The target was a type II toxin-antitoxin system VapC family toxin from Candidatus Woesearchaeota archaeon.

Target sequence: MNEYFFDTFALVEINRGNPSYLKYKTSKFVTTLLNLMEFYNVLLREFDLVRSSSEFDFYLGGCVEITPEVIKEAVEFRIRINRNSKFRISYVDAIGYVISQALGIKFLTGDEAFRNIENVEFVK

Starting minibinder sequence: SDREKLRRLNRIYDRTYAVYQAAFVERNGADGSPGEVKARAQRKLERANRVQTSAFEALNEFKAYLASQ

This is the structural model for those sequences.
């Protein structure tokens, strides 16, 4: 069973029923509370509080800790990408990417900023 | 009525999502179990995913219909 880091883009697309993301619903996943924070904002636009909370709580089982070392590396990575690309990535994206590298799993996203970055499972 | 159909589709979505969630947890808990146990949990998860996906599509299709009225 393959394992992926689900970034906020992936969580949103799964929730919206994007057929390209269907196969990831049966994969193992990792994410962070920061990704879930962003995702919950989307859930509340689409569902009532009860359903939104239930879907948020499901993904809690895949959350991993964000360490100080990850934060430092993520900030450095973000600076490099934003300096060298027309695309801008958020702190949350950078943290998730660095975690995916540390865990040896692919970073699942459809964000164009990541299309040509190594270790990315790019899906639209 | 449209309102009754919407309530029914929402109940089906919630029920099928709960089944999918439980099947997902069961499949993850089957890591390290004998292959037969793991394979059964995998098939259960895949079935629950298909059912939940179908319920979600039906709900969204009906919501889109209502928004177009």
């Amino acid at each position: 069973m393959n394992e992926y880091f689900f970034d906020t883009f992936a969580l949103v697309e799964i929730n919206r029923g994007n057929p390209s993301y269907l196969k990831y619903k049966t994969s193992k996943f990792v994410t962070t509370l920061l990704n879930l924070m962003e995702f919950y904002n989307v859930l509340l636009r689409e569902f009532d509080l009860v359903r939104s909370s239930s879907e948020f709580d499901f993904y809690l089982g895949g959350c991993v800790e964000i360490t100080p070392e990850v934060i430092k590396e993520a900030v450095e990575f973000r600076i490099r990408i934003n300096r060298n690309s027309k695309f801008r990535i958020s702190y949350v994206d950078a943290i998730g990417y660095v975690i995916s590298q540390a865990l040896g799993i692919k970073f699942l996203t459809g964000d164009e900023a990541f299309r040509n970055i190594e270790n990315v499972e790019f899906v639209k | 009525s449209d309102r009754e159909k919407l309530r029914r589709l929402n109940r089906i979505y919630d029920r099928t999502y709960a089944v999918y969630q439980a099947a997902f947890v069961e499949r993850n808990g089957a890591d390290g179990s004998p292959g037969e146990v793991k394979a059964r949990a995998q098939r259960k998860l895949e079935r629950a995913n298909r059912v939940q996906t179908s319920a979600f599509e039906a709900l969204n299709e009906f919501k889109a219909y209502l928004a177009s009225q």

Binding was never measured, and all structures and outcomes described here are computational predictions.

In simulations of the complex, the first mutant, Glu57Arg, bound about as favorably as the starting design. Position 57 lay on the binder's second helix, where neither glutamate nor arginine kept up a contact with the target, which probably explains why reversing the charge mattered so little. The starting sequence remained the working design.

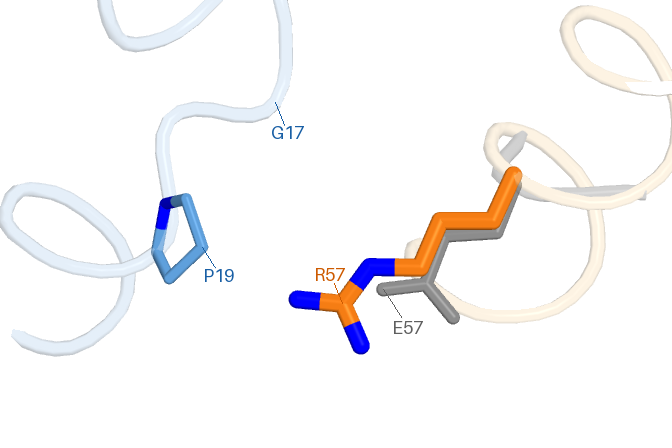
Glu57Arg is shown with target Gly17 and Pro19, with the old side chain in gray, the new one in orange and target residues in blue. In every panel, a dashed line is a polar contact in that particular model; the discussion ignores those that don't recur across predictions.

Gln21Tyr, on the first helix, was predicted to bind more tightly than the working design. The glutamine had rested against target Phe58, and the tyrosine kept that contact while also reaching target Asp57. Its broad aromatic ring probably covered this part of the target helix more fully than a flexible amide could. The mutation was carried forward.

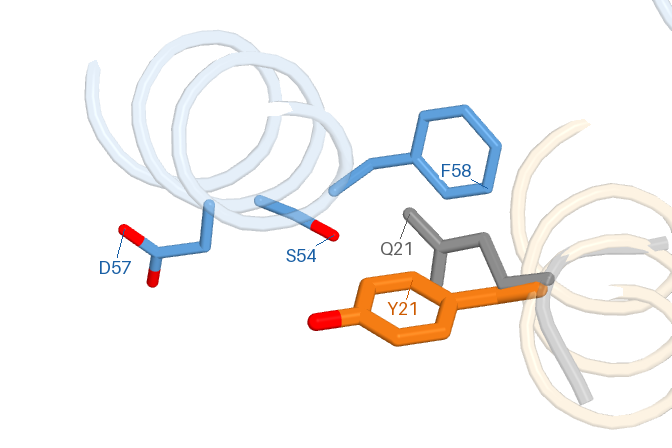
Gln21Tyr is shown with target Ser54, Asp57 and Phe58.

Given Tyr20Phe on the first helix and Phe56Asn on the second, the next mutant was expected to surpass the working design in binding. Without its hydroxyl, binder residue 20 gave up a hydrogen bond to the backbone of target Lys25, but its ring still lay against target Lys25 and Phe58. Binder Phe56 had leaned on target Arg16 and Gly17, whereas the smaller, polar asparagine hydrogen-bonded to the backbone of target Asn15.

Elsewhere, binder Phe24 reached target Thr26 and binder Asn28 formed a hydrogen bond to target Lys28. Binder Arg27 left target Met1 and approached the like charge of that same lysine, while binder Asn49 stopped packing against target Lys25. A less polar ring at 20 or a better polar match at 56 could have helped, but neither mutation was tested alone. Both entered the working design.

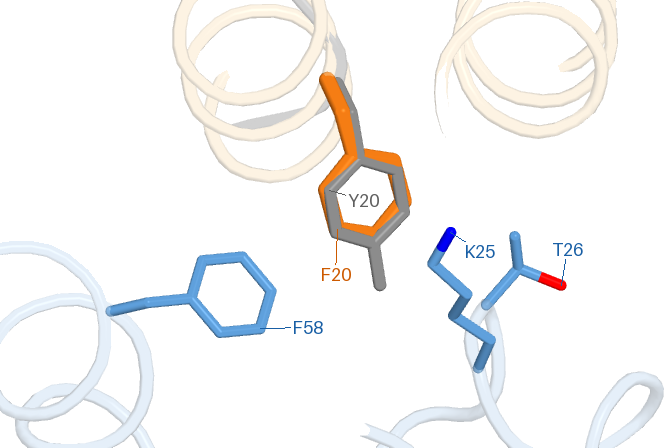
Tyr20Phe is shown with target Lys25, Thr26 and Phe58.

The Phe24Val mutant bound about as well as the working design in the modelled complex. On the first helix, Phe24 had spanned target Thr26, Phe29 and Phe58, of which valine reached only Phe58. Meanwhile, binder Arg27 gained a hydrogen bond to the backbone of target Thr26 and packed against target Lys28 without the close approach of their charges, although binder Asn28 lost its bond to that lysine. These gains and losses may have cancelled out. Phe24 was kept.

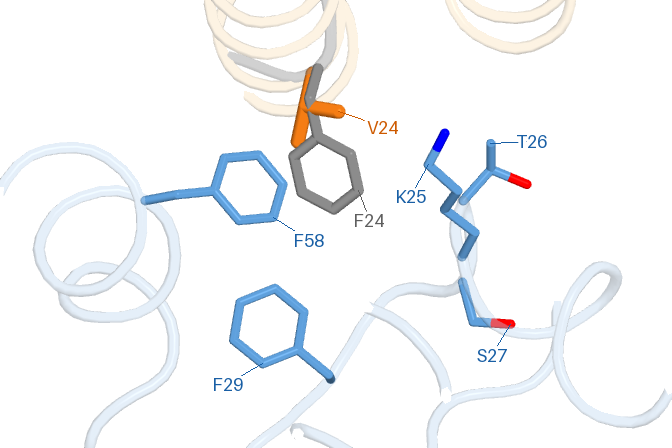
Phe24Val is shown with target Lys25, Thr26, Ser27, Phe29 and Phe58.

Asn10Asp together with Lys63Ser was flagged by the prediction as probably far looser than the working design. Asn10, on the binder's first helix, had hydrogen-bonded to target Arg51, partly through backbone atoms, while Lys63 on the second helix had held a positive charge near that arginine. Adding an acid and removing a like charge might seem to suit an arginine, yet the mutant could not be placed reliably on the target. The contacts therefore offered no explanation, and the two effects could not be separated. Neither mutation was kept.

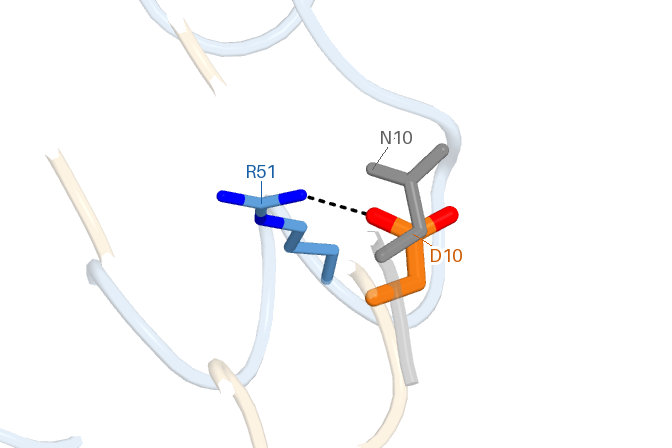
Asn10Asp is shown with target Arg51.

With Gln42Glu on the second helix, the binder was expected to hold the target better than the working design did. Neither side chain made a lasting contact with the target, so any benefit was presumably indirect. Binder Phe24 gained contact with target Ser27, and binder Arg27 hydrogen-bonded to the backbone of target Thr26, its charge no longer crowding target Lys28. Binder Asn28 lost its bond to that lysine. The added negative charge may have suited a binder facing a lysine-bearing stretch of the target, though no direct contact established this. Glu42 joined the working design.

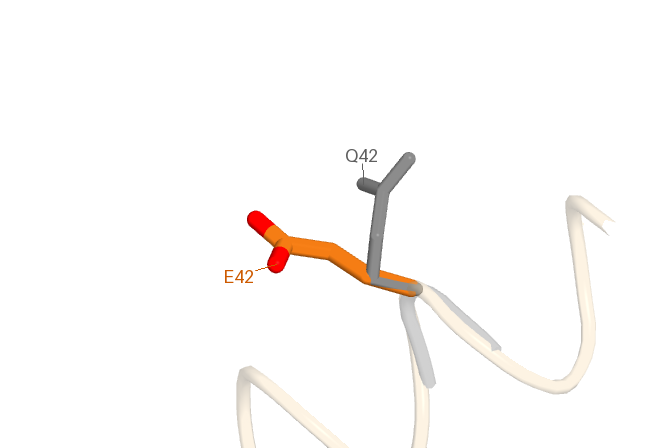
Gln42Glu is shown with no target residue near enough to be drawn.

In simulations, the Leu59Gln mutant bound far less favorably than the working design. Leu59, on the second helix, had only grazed target Arg51. Glutamine made no persistent contact, and the binder settled into a different pose. Losing so light a touch hardly explains the result, but leucine may have supported the packing between the binder's helices in a way that a polar amide could not. Leu59 stayed.

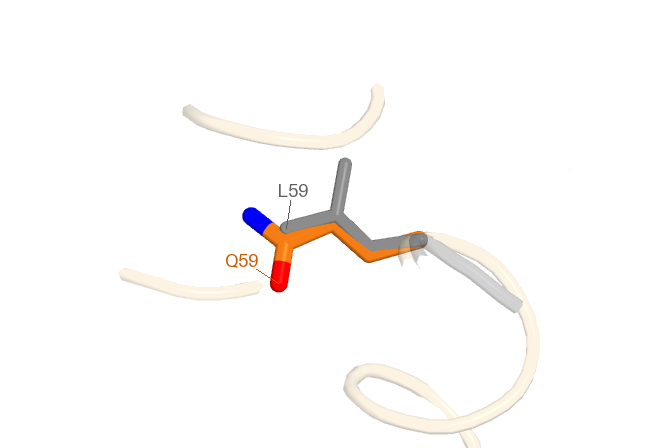
Leu59Gln is shown with the earlier binder laid onto the mutant's pose and no target residue near enough to be drawn.

The pairing of Phe24Thr and Asn56Arg was predicted to bind much more loosely than the working design. Binder Phe24 had covered target Thr26, Ser27, Phe29 and Phe58, and binder Asn56 had bonded to the backbone of target Asn15. No dependable arrangement emerged for the mutant. Valine had been tolerated at 24 in an earlier working design, so smaller size alone was an unlikely cause. The polarity of threonine, or a long cation at 56 near target Arg16, could have been responsible. Both mutations were set aside.

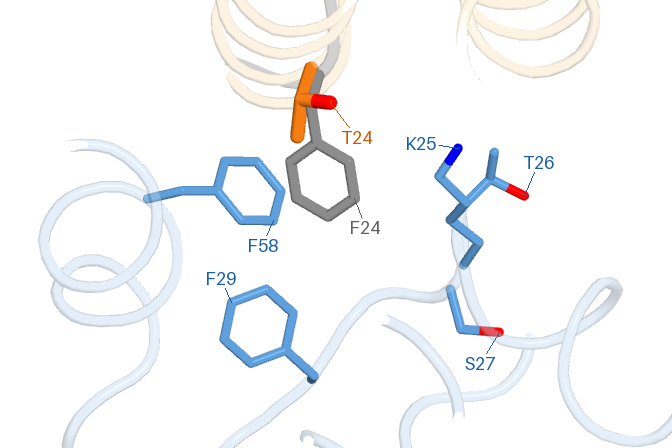
Phe24Thr is shown laid onto the working design's pose, with target Lys25, Thr26, Ser27, Phe29 and Phe58.

Given Glu57Gln, the mutant was expected roughly to equal the working design in binding. Binder Glu57 by now brushed target Leu22, and glutamine had no regular partner on the target. Since negative, positive and neutral side chains had fared alike, charge at this position appeared to matter little. The working design was unchanged.

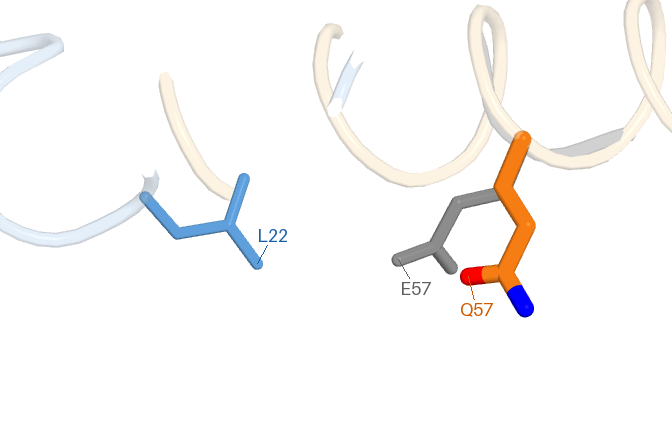
Glu57Gln is shown with target Leu22.

In the computed complex, the Tyr13Trp mutant bound less favorably than the working design. Tyr13, on the first helix, had lain against target Arg51 and Glu55 and hydrogen-bonded to the glutamate. Tryptophan preserved the packing but not the bond. Target Arg51 also lost a hydrogen bond from binder Asn10 and its salt bridge with binder Asp14, and binder Thr53 came away from target Leu22. The bulkier ring probably disturbed a polar network that tyrosine fitted well, and Tyr13 was retained.

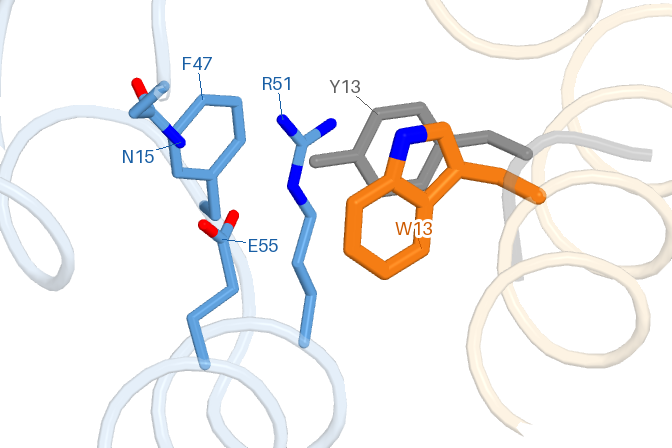
Tyr13Trp is shown with target Asn15, Phe47, Arg51 and Glu55.

Phe20Leu came out of the prediction as probably a far weaker binder than the working design. The phenylalanine had packed against target Lys25 and Phe58, but with leucine the binder's position became uncertain. Leucine is also hydrophobic, so the result suggested a need for the reach or flat face of a ring, which can lie along both a lysine's carbon chain and another aromatic group. The mutation was not adopted.

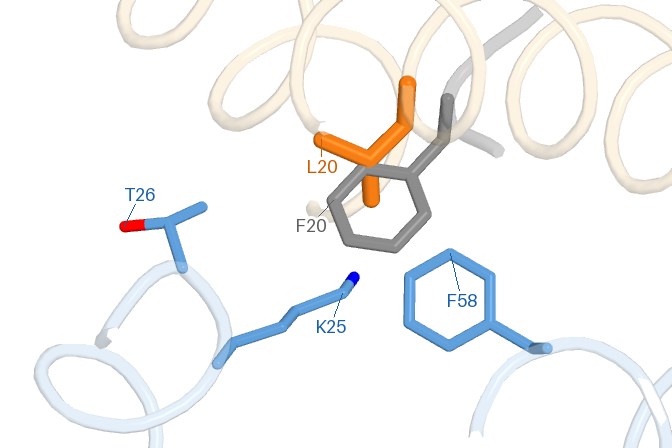
Phe20Leu is shown with target Lys25, Thr26 and Phe58.

With Phe20Asp, binding was expected to fall far short of the working design. Aspartate could in principle have paired with target Lys25, but no convincing complex formed. A short, charged side chain probably could not replace the ring's packing, and would have been costly to strip of water beside target Phe58. The working design kept Phe20.

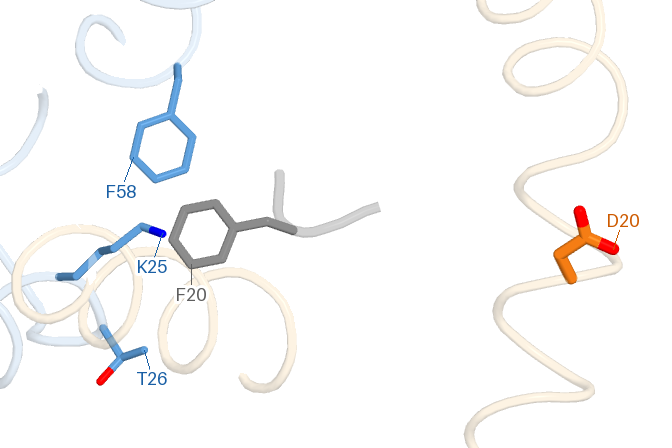
Phe20Asp is shown laid onto the working design's pose, with target Lys25, Thr26 and Phe58.

Simulations had the Leu45Arg mutant binding much less favorably than the working design. Leu45, on the second helix, had sat against Thr26 in a target loop, and the arginine mutant found no well-defined place on the target. A long, positive side chain may have fitted this contact poorly, especially with target Lys25 and Lys28 on the same stretch of chain. Leu45 was retained.

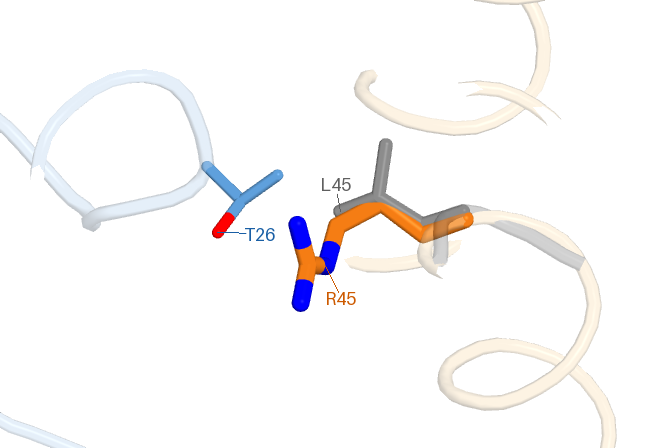
Leu45Arg is shown laid onto the working design's pose, with target Thr26.

Phe20Arg was predicted to be far looser than the working design. The ring's contacts with target Lys25 and Phe58 gave way to a complex too uncertain to interpret. Arginine has length and a flat end group, but it would presumably have brought a positive charge beside the target lysine while offering less nonpolar surface. It was not carried forward.

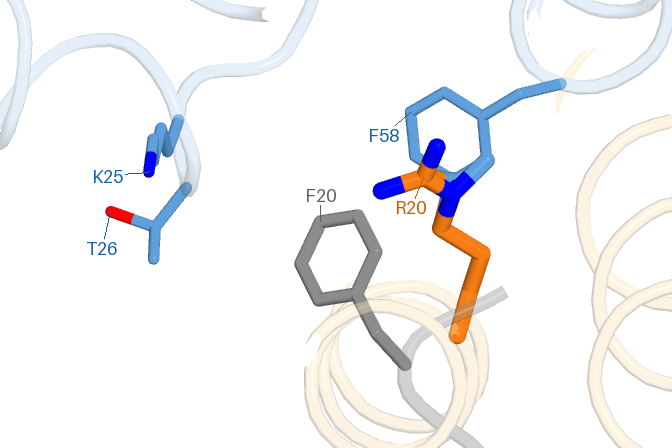
Phe20Arg is shown with target Lys25, Thr26 and Phe58.

Given Phe24Tyr and Leu45Ile, the mutant was expected to fall short of the working design in binding. Binder Tyr24 still met target Thr26, Phe29 and Phe58, and replaced packing against target Ser27 with a hydrogen bond to its backbone. Binder Ile45 touched target Thr26 as leucine had. Such similar contacts did not explain the decline. Burying a hydroxyl or putting a beta-branched residue in the helix might have carried a cost, but neither was isolated. Both mutations were dropped.

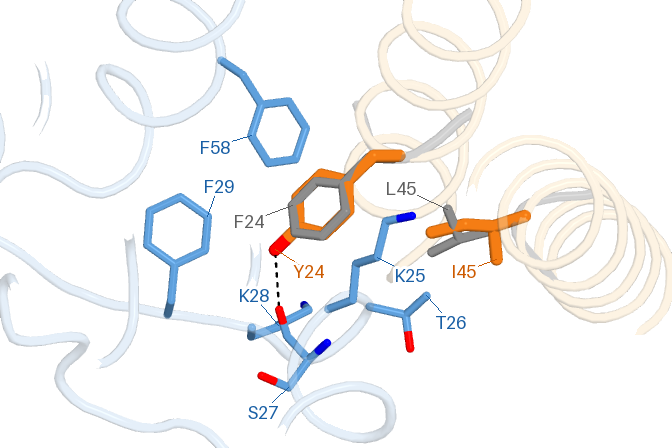
Phe24Tyr and Leu45Ile are shown with target Lys25, Thr26, Ser27, Lys28, Phe29 and Phe58.

In the modelled complex, the Phe20Met mutant bound far less favorably than the working design. Methionine kept the contact with target Lys25 but lost the one with target Phe58, and binder Thr53 no longer rested on target Leu22. Along with the other mutants at this position, this suggested that an aromatic ring was needed to engage the lysine and the phenylalanine together. Phe20 remained.

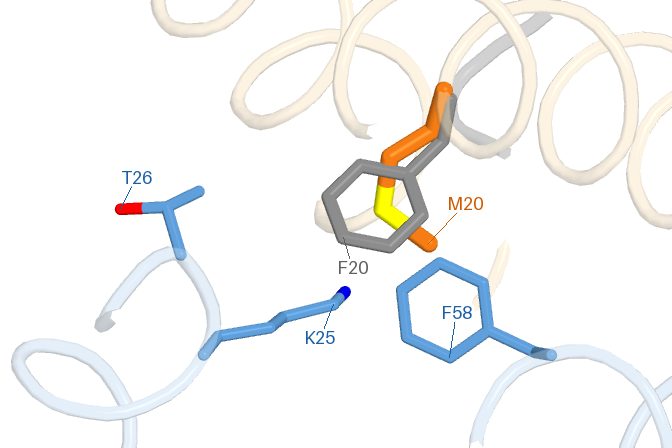
Phe20Met is shown with target Lys25, Thr26 and Phe58.

The best design overall carried Tyr20Phe, Gln21Tyr, Gln42Glu and Phe56Asn. It was predicted to bind far better than the starting design, and its interface was modelled with confidence.

Final sequence: SDREKLRRLNRIYDRTYAVFYAAFVERNGADGSPGEVKARAERKLERANRVQTSANEALNEFKAYLASQ

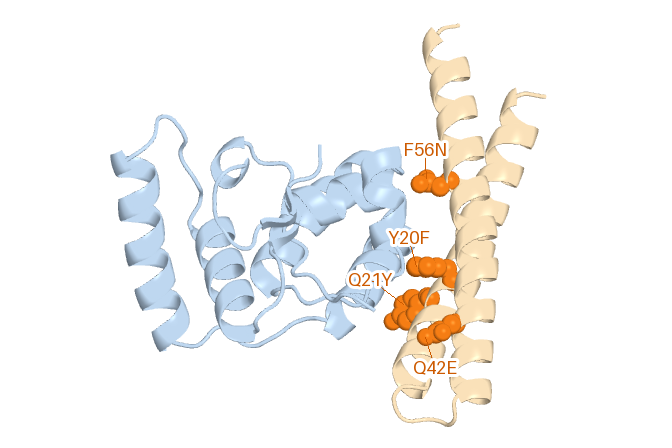
The whole final complex is shown with the target in pale blue, the binder in pale orange and the side chains that differ from the start as orange spheres.

The predictions favored a binder that gathered aromatic side chains from its first helix around target Phe58, using Tyr17, Phe20, Tyr21 and Phe24. Position 20 showed the clearest need for a ring: phenylalanine or the original tyrosine served, whereas leucine, methionine, aspartate and arginine each greatly weakened predicted binding. Tyrosine was preferred to glutamine at 21. Position 24 accepted either phenylalanine or valine, and hydroxyl-bearing residues there were tried only in double mutants, both of which fared worse.

Around target Arg51 and Glu55, the favored design kept a polar network of binder Asn10, Tyr13 and Asp14, with tyrosine preferred to tryptophan. Along target Lys25 to Lys28, it offered packing from Leu45 and Asn49, hydrogen bonds from Arg27, Gln52 and Thr53, and a salt bridge from Asp31. Binder Asn56 and Asn60 supplied small amides to the backbone of target Asn15 and Arg16, though many of these supporting residues were never varied alone. Outside the main contacts, the predictions favored glutamate at binder position 42 and were indifferent to charge at 57. They argued against arginine at 45, against combining Asn10Asp with Lys63Ser, and against putting glutamine in place of Leu59, however little that leucine touched the target.